Student: The target is the Response regulatory domain-containing protein: MSVSKVLVVDDSPAHLENLKNIVSQAGCRVIQASSGTEAVALTKKEKPDLVLMDIVMDDLDGYGACREIMNDETTKDTPVVFVSTKNNRADKLWAEKQGARGLICKPYKDSEIIDVIKKY

The starting binder is: QNYSDEELMNPEDRETLLILVKIYMEDKGIKVNLSDEEIKKIAVEVAIEFAREKGIKGFMDLSHKALEELMGKVIEKLQSQ

Co-folded model of the target and the binder:
Amino acid sequence: MSVSKVLVVDDSPAHLENLKNIVSQAGCRVIQASSGTEAVALTKKEKPDLVLMDIVMDDLDGYGACREIMNDETTKDTPVVFVSTKNNRADKLWAEKQGARGLICKPYKDSEIIDVIKKY
Amino acid sequence: QNYSDEELMNPEDRETLLILVKIYMEDKGIKVNLSDEEIKKIAVEVAIEFAREKGIKGFMDLSHKALEELMGKVIEKLQSQ
Repeated sequence: MSVSKVLVVDDSPAHLENLKNIVSQAGCRVIQASSGTEAVALTKKEKPDLVLMDIVMDDLDGYGACREIMNDETTKDTPVVFVSTKNNRADKLWAEKQGARGLICKPYKDSEIIDVIKKY
Repeated sequence: QNYSDEELMNPEDRETLLILVKIYMEDKGIKVNLSDEEIKKIAVEVAIEFAREKGIKGFMDLSHKALEELMGKVIEKLQSQ
């Protein structure tokens, strides 16, 4: 499996825990962030193979965090996939324009997360 | 800081904005009697004003909340034509 270290980002402790459990069950190391600012910092520090990130967060939102990751030469190749309640076609287009590789809608099946991990 | 219209919305951003507006209208079942070029012109004007008002340096820097607010303002303007 090419993905071994995954950063999971959500400012909801319950959503973060659920995502962490799925990723751990898939055999990956999990790094956790509860804000967009923390996600950017940990992406630089830990160099995860994949970032799974919520869009709606109060500090730096997921779009802003993704943009910062993509604008930094040391992290710009890191795949970011959003995991969010935002699921309309406009959100998907906007996510792509920010540099994200995809968007998974909440509520999600465990298999959707596992499939993304396998894809990268 | 005062950014130029081009810095706030380059041509690629303007096309993206047009597509987003049309998606938002379609999803809400809203139709307007305007060409794509007329829609884009109005949407760009609203977006530039919005960005200046919020102190945002460019269209791609919008938060998800700001984007939703902008779409509402654009649609309201289009329906008033």

Tutor: Every structure and outcome here is computed rather than measured, so treat effects on binding as educated guesses.

Student: Are the binder mutations F59Y, S63L and H64N, which I'll write as F59→Y, S63→L and H64→N, tolerated together?

Tutor: No, predicted affinity falls sharply. Originally, loop residue F59 rests against the target's W94, and S63 grazes its D61 and Y63. H64, in helix 3, nestles against the target's I55, V56, Y63 and K86, with a backbone hydrogen bond to D61. The mutant has no reliable bound pose, and we can't single out a culprit.

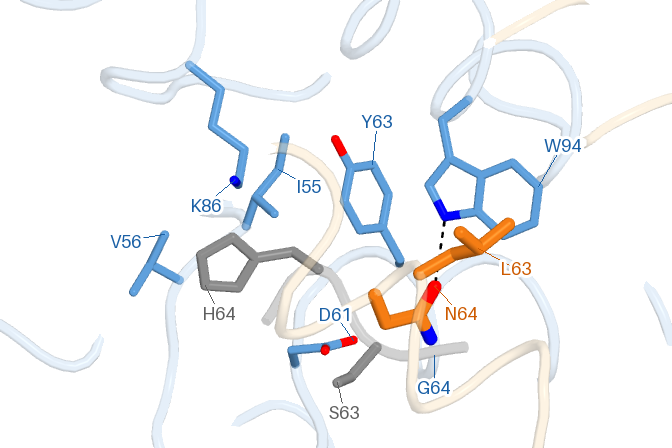
H64→N and S63→L near target I55, V56, D61, Y63 and K86, with old side chains gray, new ones orange and target residues blue. Throughout, dashed lines are the polar contacts of just the one model drawn; the discussion ignores those that don't recur across predictions.

Student: Tell me whether Y24→N affects binding.

Tutor: It doesn't appear to in the predictions. In helix 1, Y24 leans on the target's A90, which the smaller asparagine only brushes, so that contact probably contributes little. The starting binder remains the current lead.

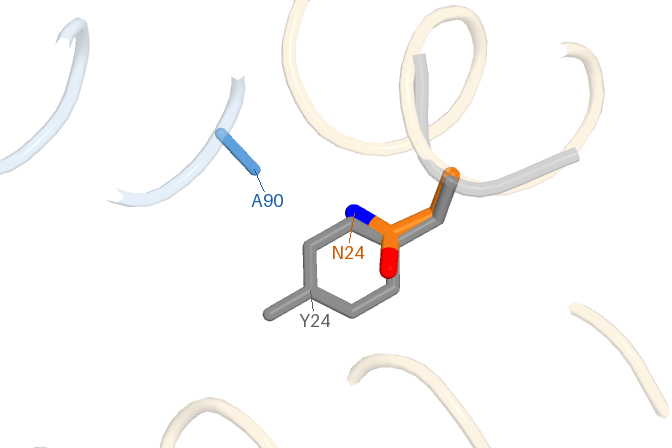
Y24→N beside target A90.

Student: Could E12→G boost affinity?

Tutor: No, predicted binding stays level, so we don't keep it. E12, in helix 1, forms a salt bridge with the target's K97, while glycine makes no lasting contact. That bridge seems dispensable.

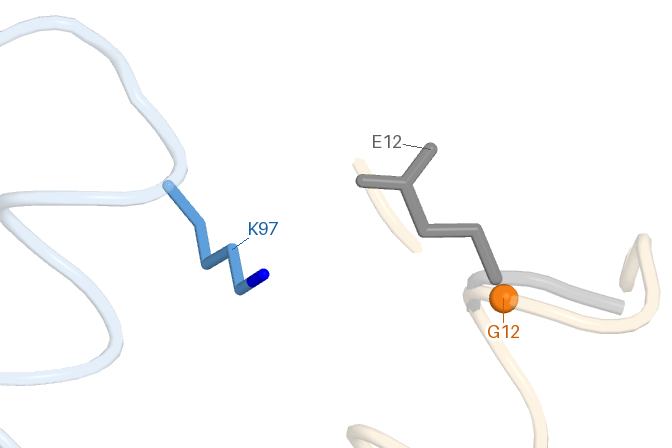
E12→G beside target K97.

Student: Would I23→F make a stronger or a weaker candidate?

Tutor: Stronger, the predictions suggest, and it becomes the current lead. I23, in helix 1, touches the target's R89 and A90. Phenylalanine keeps both and also reaches L93, plausibly burying more hydrophobic surface on that target helix.

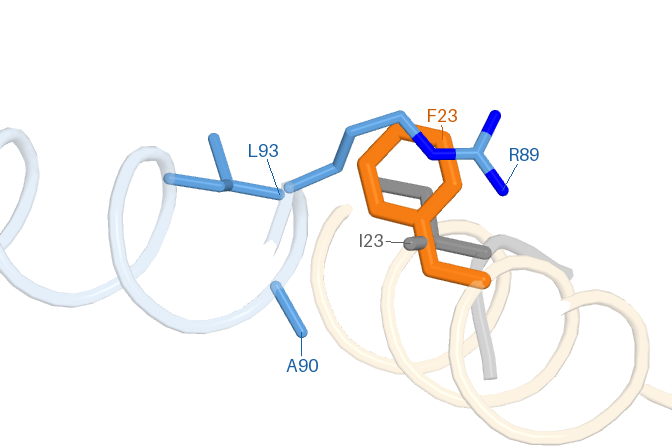
I23→F with target R89, A90 and L93.

Student: Would H64→Y be a gain or a loss?

Tutor: Neither, as modelled, so histidine stays. Tyrosine preserves the contacts with the target's I55, V56 and Y63 and the backbone bond to D61. It also touches and hydrogen-bonds to K86, but the binder's E68 loses its salt bridge to that lysine. The changes may cancel.

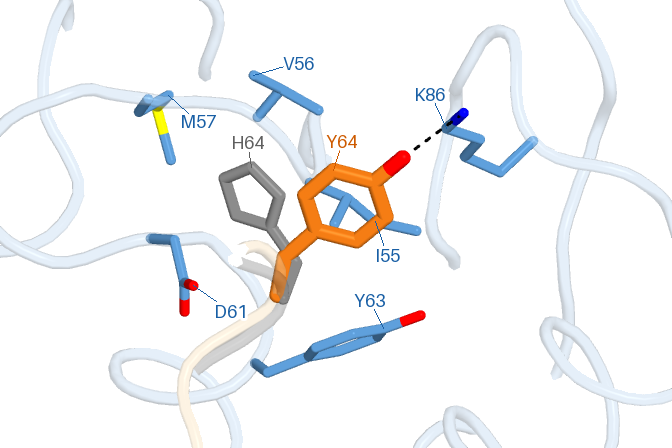
H64→Y among target I55, V56, D61, Y63 and K86.

Student: Compare S63→N with the current lead: which binds more tightly?

Tutor: The mutant is predicted to, and it takes over. Both serine and asparagine merely skim the target's D61 and Y63, so the contacts don't explain it. Asparagine might favor a useful loop shape just before helix 3.

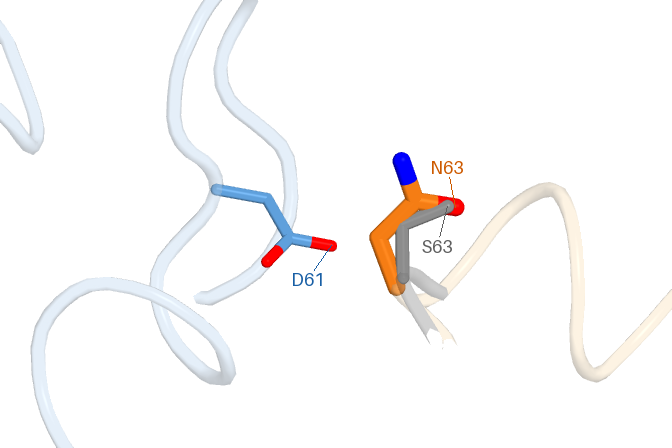
S63→N near target D61.

Student: Is E12→Y tolerated without loss of affinity?

Tutor: No, predicted affinity drops, and we keep glutamate. The salt bridge to the target's K97 disappears, and tyrosine finds no steady partner. Yet glycine gave up that bridge harmlessly in an earlier lead, so the bulky ring may be the problem.

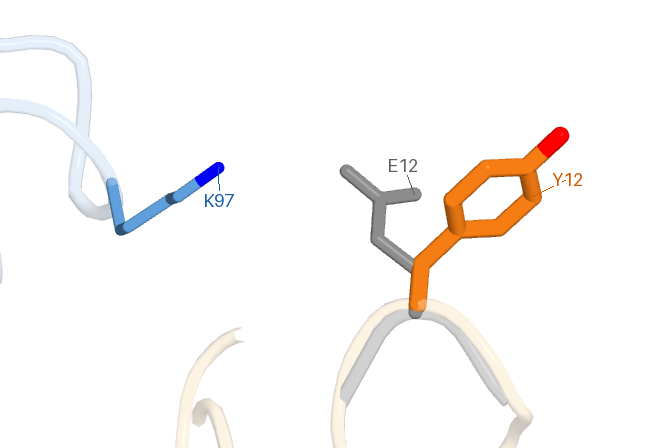
E12→Y beside target K97.

Student: Does L67→R affect binding?

Tutor: It seems to: modelled binding weakens, so leucine stays. L67, in helix 3, lies against the target's W94. Arginine keeps that contact and adds a salt bridge to D91, while binder M60 gains a backbone bond to Q98 and binder L62 meets W94. However, binder M60 and D61 lose their backbone bonds to the target's R67, H64 loses target I55, and binder E68 nears the like-charged D91. The long, charged side chain may shift the neighboring loop unfavorably.

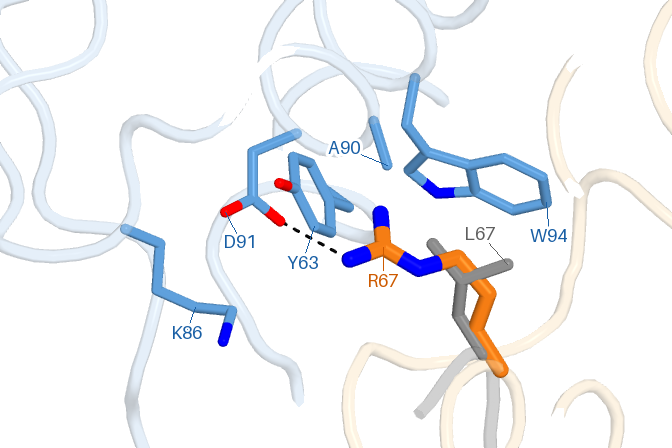
L67→R with target D91 and W94.

Student: Could E26→Q strengthen binding?

Tutor: No, it is expected to stay level, and the current lead stands. E26, in helix 1, trades its salt bridge with the target's R89 for a hydrogen bond, and binder Y24 slips off A90. A neutral polar partner apparently serves R89 adequately.

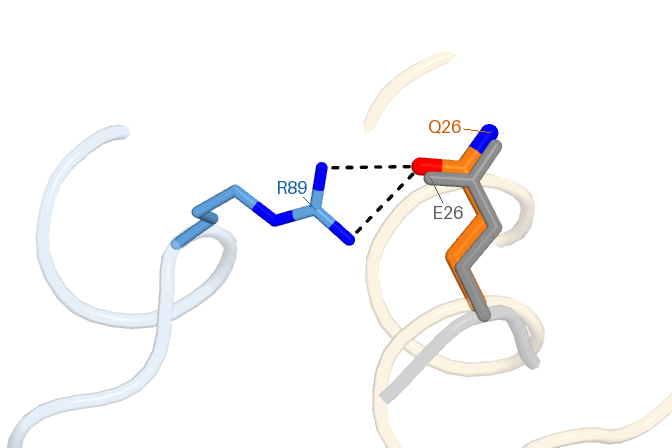
E26→Q beside target R89.

Student: And is E26→W a stronger or a weaker candidate?

Tutor: Weaker, by prediction, so it is set aside. Tryptophan lies against the target's R89 without a salt bridge or hydrogen bond, though binder D27 gains contact with N88. Taken with the glutamine result, this suggests that position 26 needs a polar interaction more than bulk.

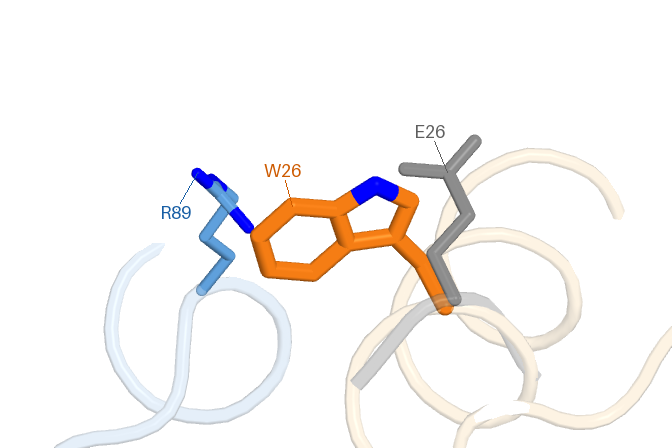
E26→W beside target R89.

Student: With N63 now in place, is H64→Y a gain or a loss?

Tutor: A predicted loss, so histidine stays again. In the current lead, H64 already touches the target's K86, and it also presses against D61 with an additional hydrogen bond. Tyrosine keeps the backbone bond but loses those extra D61 interactions, and makes no hydrogen bond to K86. Histidine seems to have more to lose in this setting.

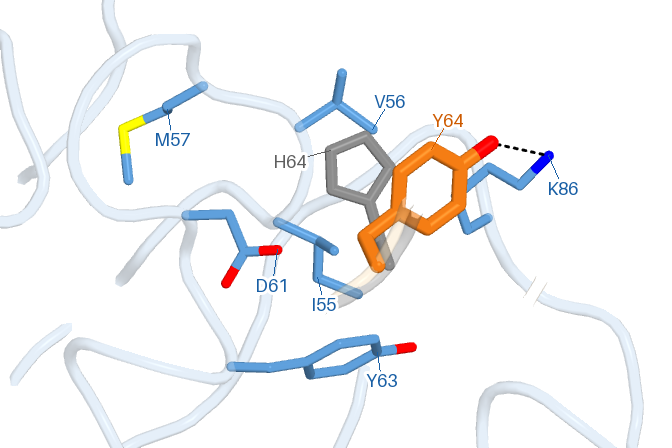
H64→Y with target I55, V56, D61, Y63 and K86.

Student: Which binds more tightly, L20→M or the current lead?

Tutor: Neither; they look equivalent in the predictions, and leucine stays. Both side chains reach from helix 1 to the target's A90, L93 and W94. Binder T16 gains contact with L93 while Y24 loses A90. Either hydrophobic residue seems to fill this patch.

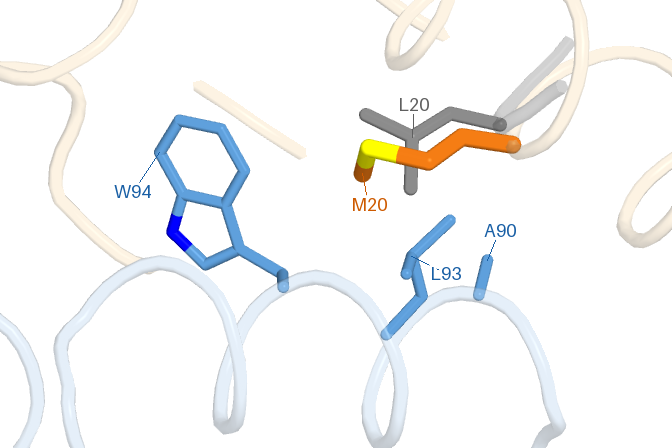
L20→M against target A90, L93 and W94.

Student: Is A51→L tolerated?

Tutor: Yes, and predicted affinity even improves, making this the current lead. Position 51 is in helix 2, and neither residue has a stable contact with the target. Leucine might improve the binder's internal packing, but the interface offers no explanation.

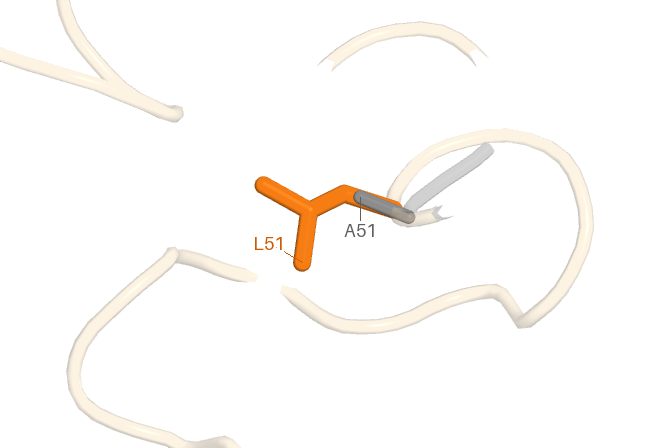
A51→L, with no target residue close enough to draw.

Student: Tell me whether P11→E changes binding.

Tutor: It doesn't appear to, as computed, and proline stays. Neither residue engages the target from this spot early in helix 1, which may be why the added charge matters little.

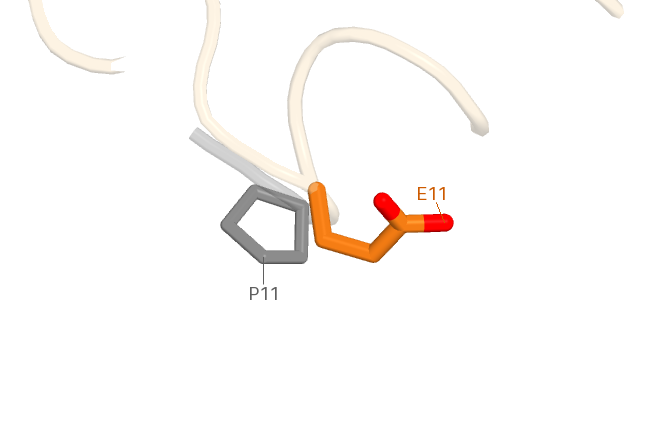
P11→E, with no target residue close enough to draw.

Student: Could Y24→W raise affinity?

Tutor: No, predicted binding holds level, so we retain tyrosine. The larger ring rests on the target's A90 just as before and finds no new partner. Asparagine was also neutral, so size seems unimportant here.

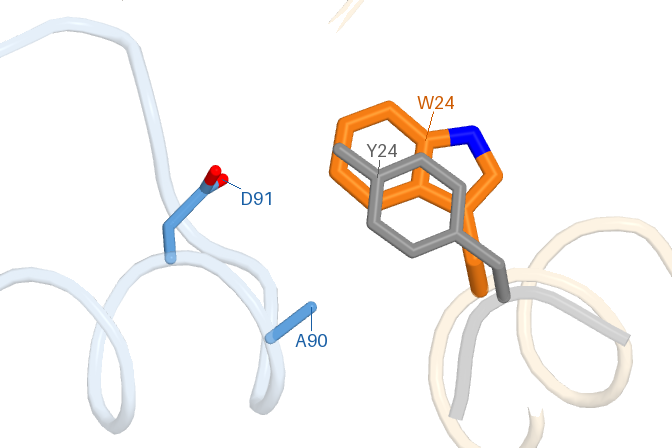
Y24→W near target A90 and D91.

Student: Would I19→K, D61→Y and I75→L together make a stronger or a weaker candidate?

Tutor: Stronger, according to the predictions, and this becomes the current lead. In helix 1, K19 touches the target's L93 as isoleucine did, presumably through its hydrocarbon stem. In the loop, binder D61 gives up its salt bridge and backbone bond to the target's R67, and tyrosine lies against that arginine instead. Position 75, in helix 3, stays clear of the target. Binder T16 and L62 also gain contact with W94, with L62 adding a backbone hydrogen bond. Enclosing W94 more fully may help, but no single mutation can take the credit.

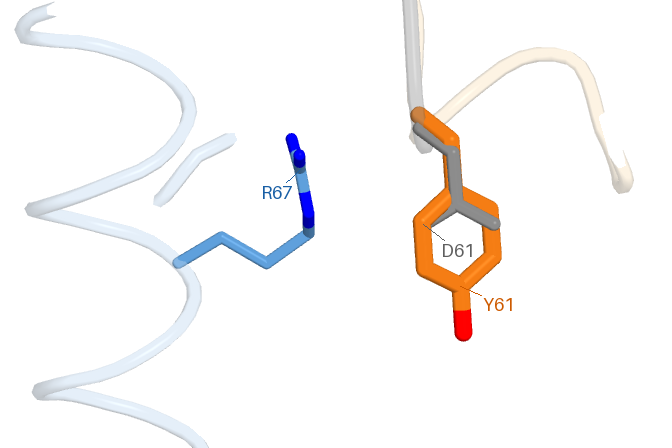
D61→Y beside target R67.

Student: Would E68→M be a gain or a loss?

Tutor: A loss, as modelled, so glutamate stays. E68, in helix 3, forms a salt bridge with the target's K86, whereas methionine only grazes D91. Binder L62 also loses its packing against W94, and H64 loses its packing and additional hydrogen bond with target D61. The bridge may help hold this region in place.

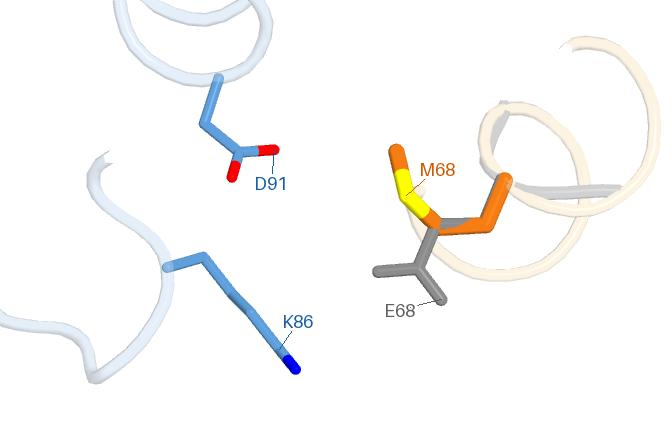
E68→M near target K86 and D91.

Student: Which design comes out best overall?

Tutor: The one carrying I19→K, I23→F, A51→L, D61→Y, S63→N and I75→L, which is predicted to bind far better than the starting binder, with a confidently modelled interface.

Its sequence is: QNYSDEELMNPEDRETLLKLVKFYMEDKGIKVNLSDEEIKKIAVEVAIEFLREKGIKGFMYLNHKALEELMGKVLEKLQSQ

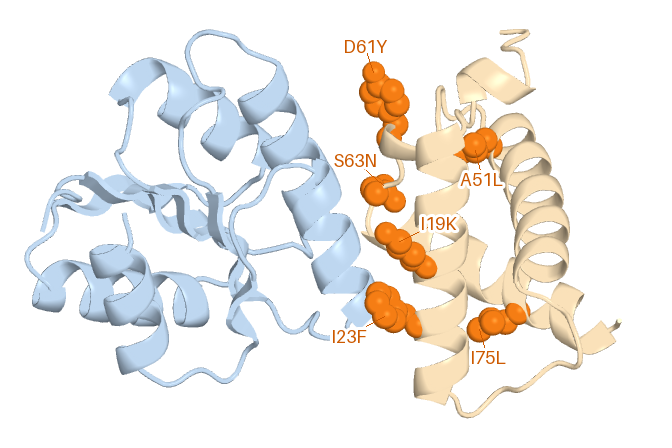
The final complex, with the target pale blue, the binder pale orange and side chains that differ from the start as orange spheres.

Student: So what does this target want from a binder?

Tutor: The predictions favor hydrophobic cover over the target's A90, L93 and W94. That means leucine or methionine at binder position 20, phenylalanine at 23 and leucine at 67, with T16, F59, M60 and L62 also surrounding W94.

Around that patch, they favor histidine at binder position 64 against the target's I55, V56, D61 and Y63, and glutamate at 68 for K86. Glutamate or glutamine at 26 suits the target's R89, alongside binder D27. The binder's Y61 meets the target's R67, though it is only assessed in combination. N63 and L51 are favored despite little or no direct contact, while positions 11 and 24 look permissive.

The predictions argue against tyrosine at 12, tryptophan at 26, arginine at 67, methionine at 68, tyrosine at 64 once N63 is present, and the combination of F59→Y, S63→L and H64→N. They also suggest that a new salt bridge is worth little if it unsettles the contacts around it.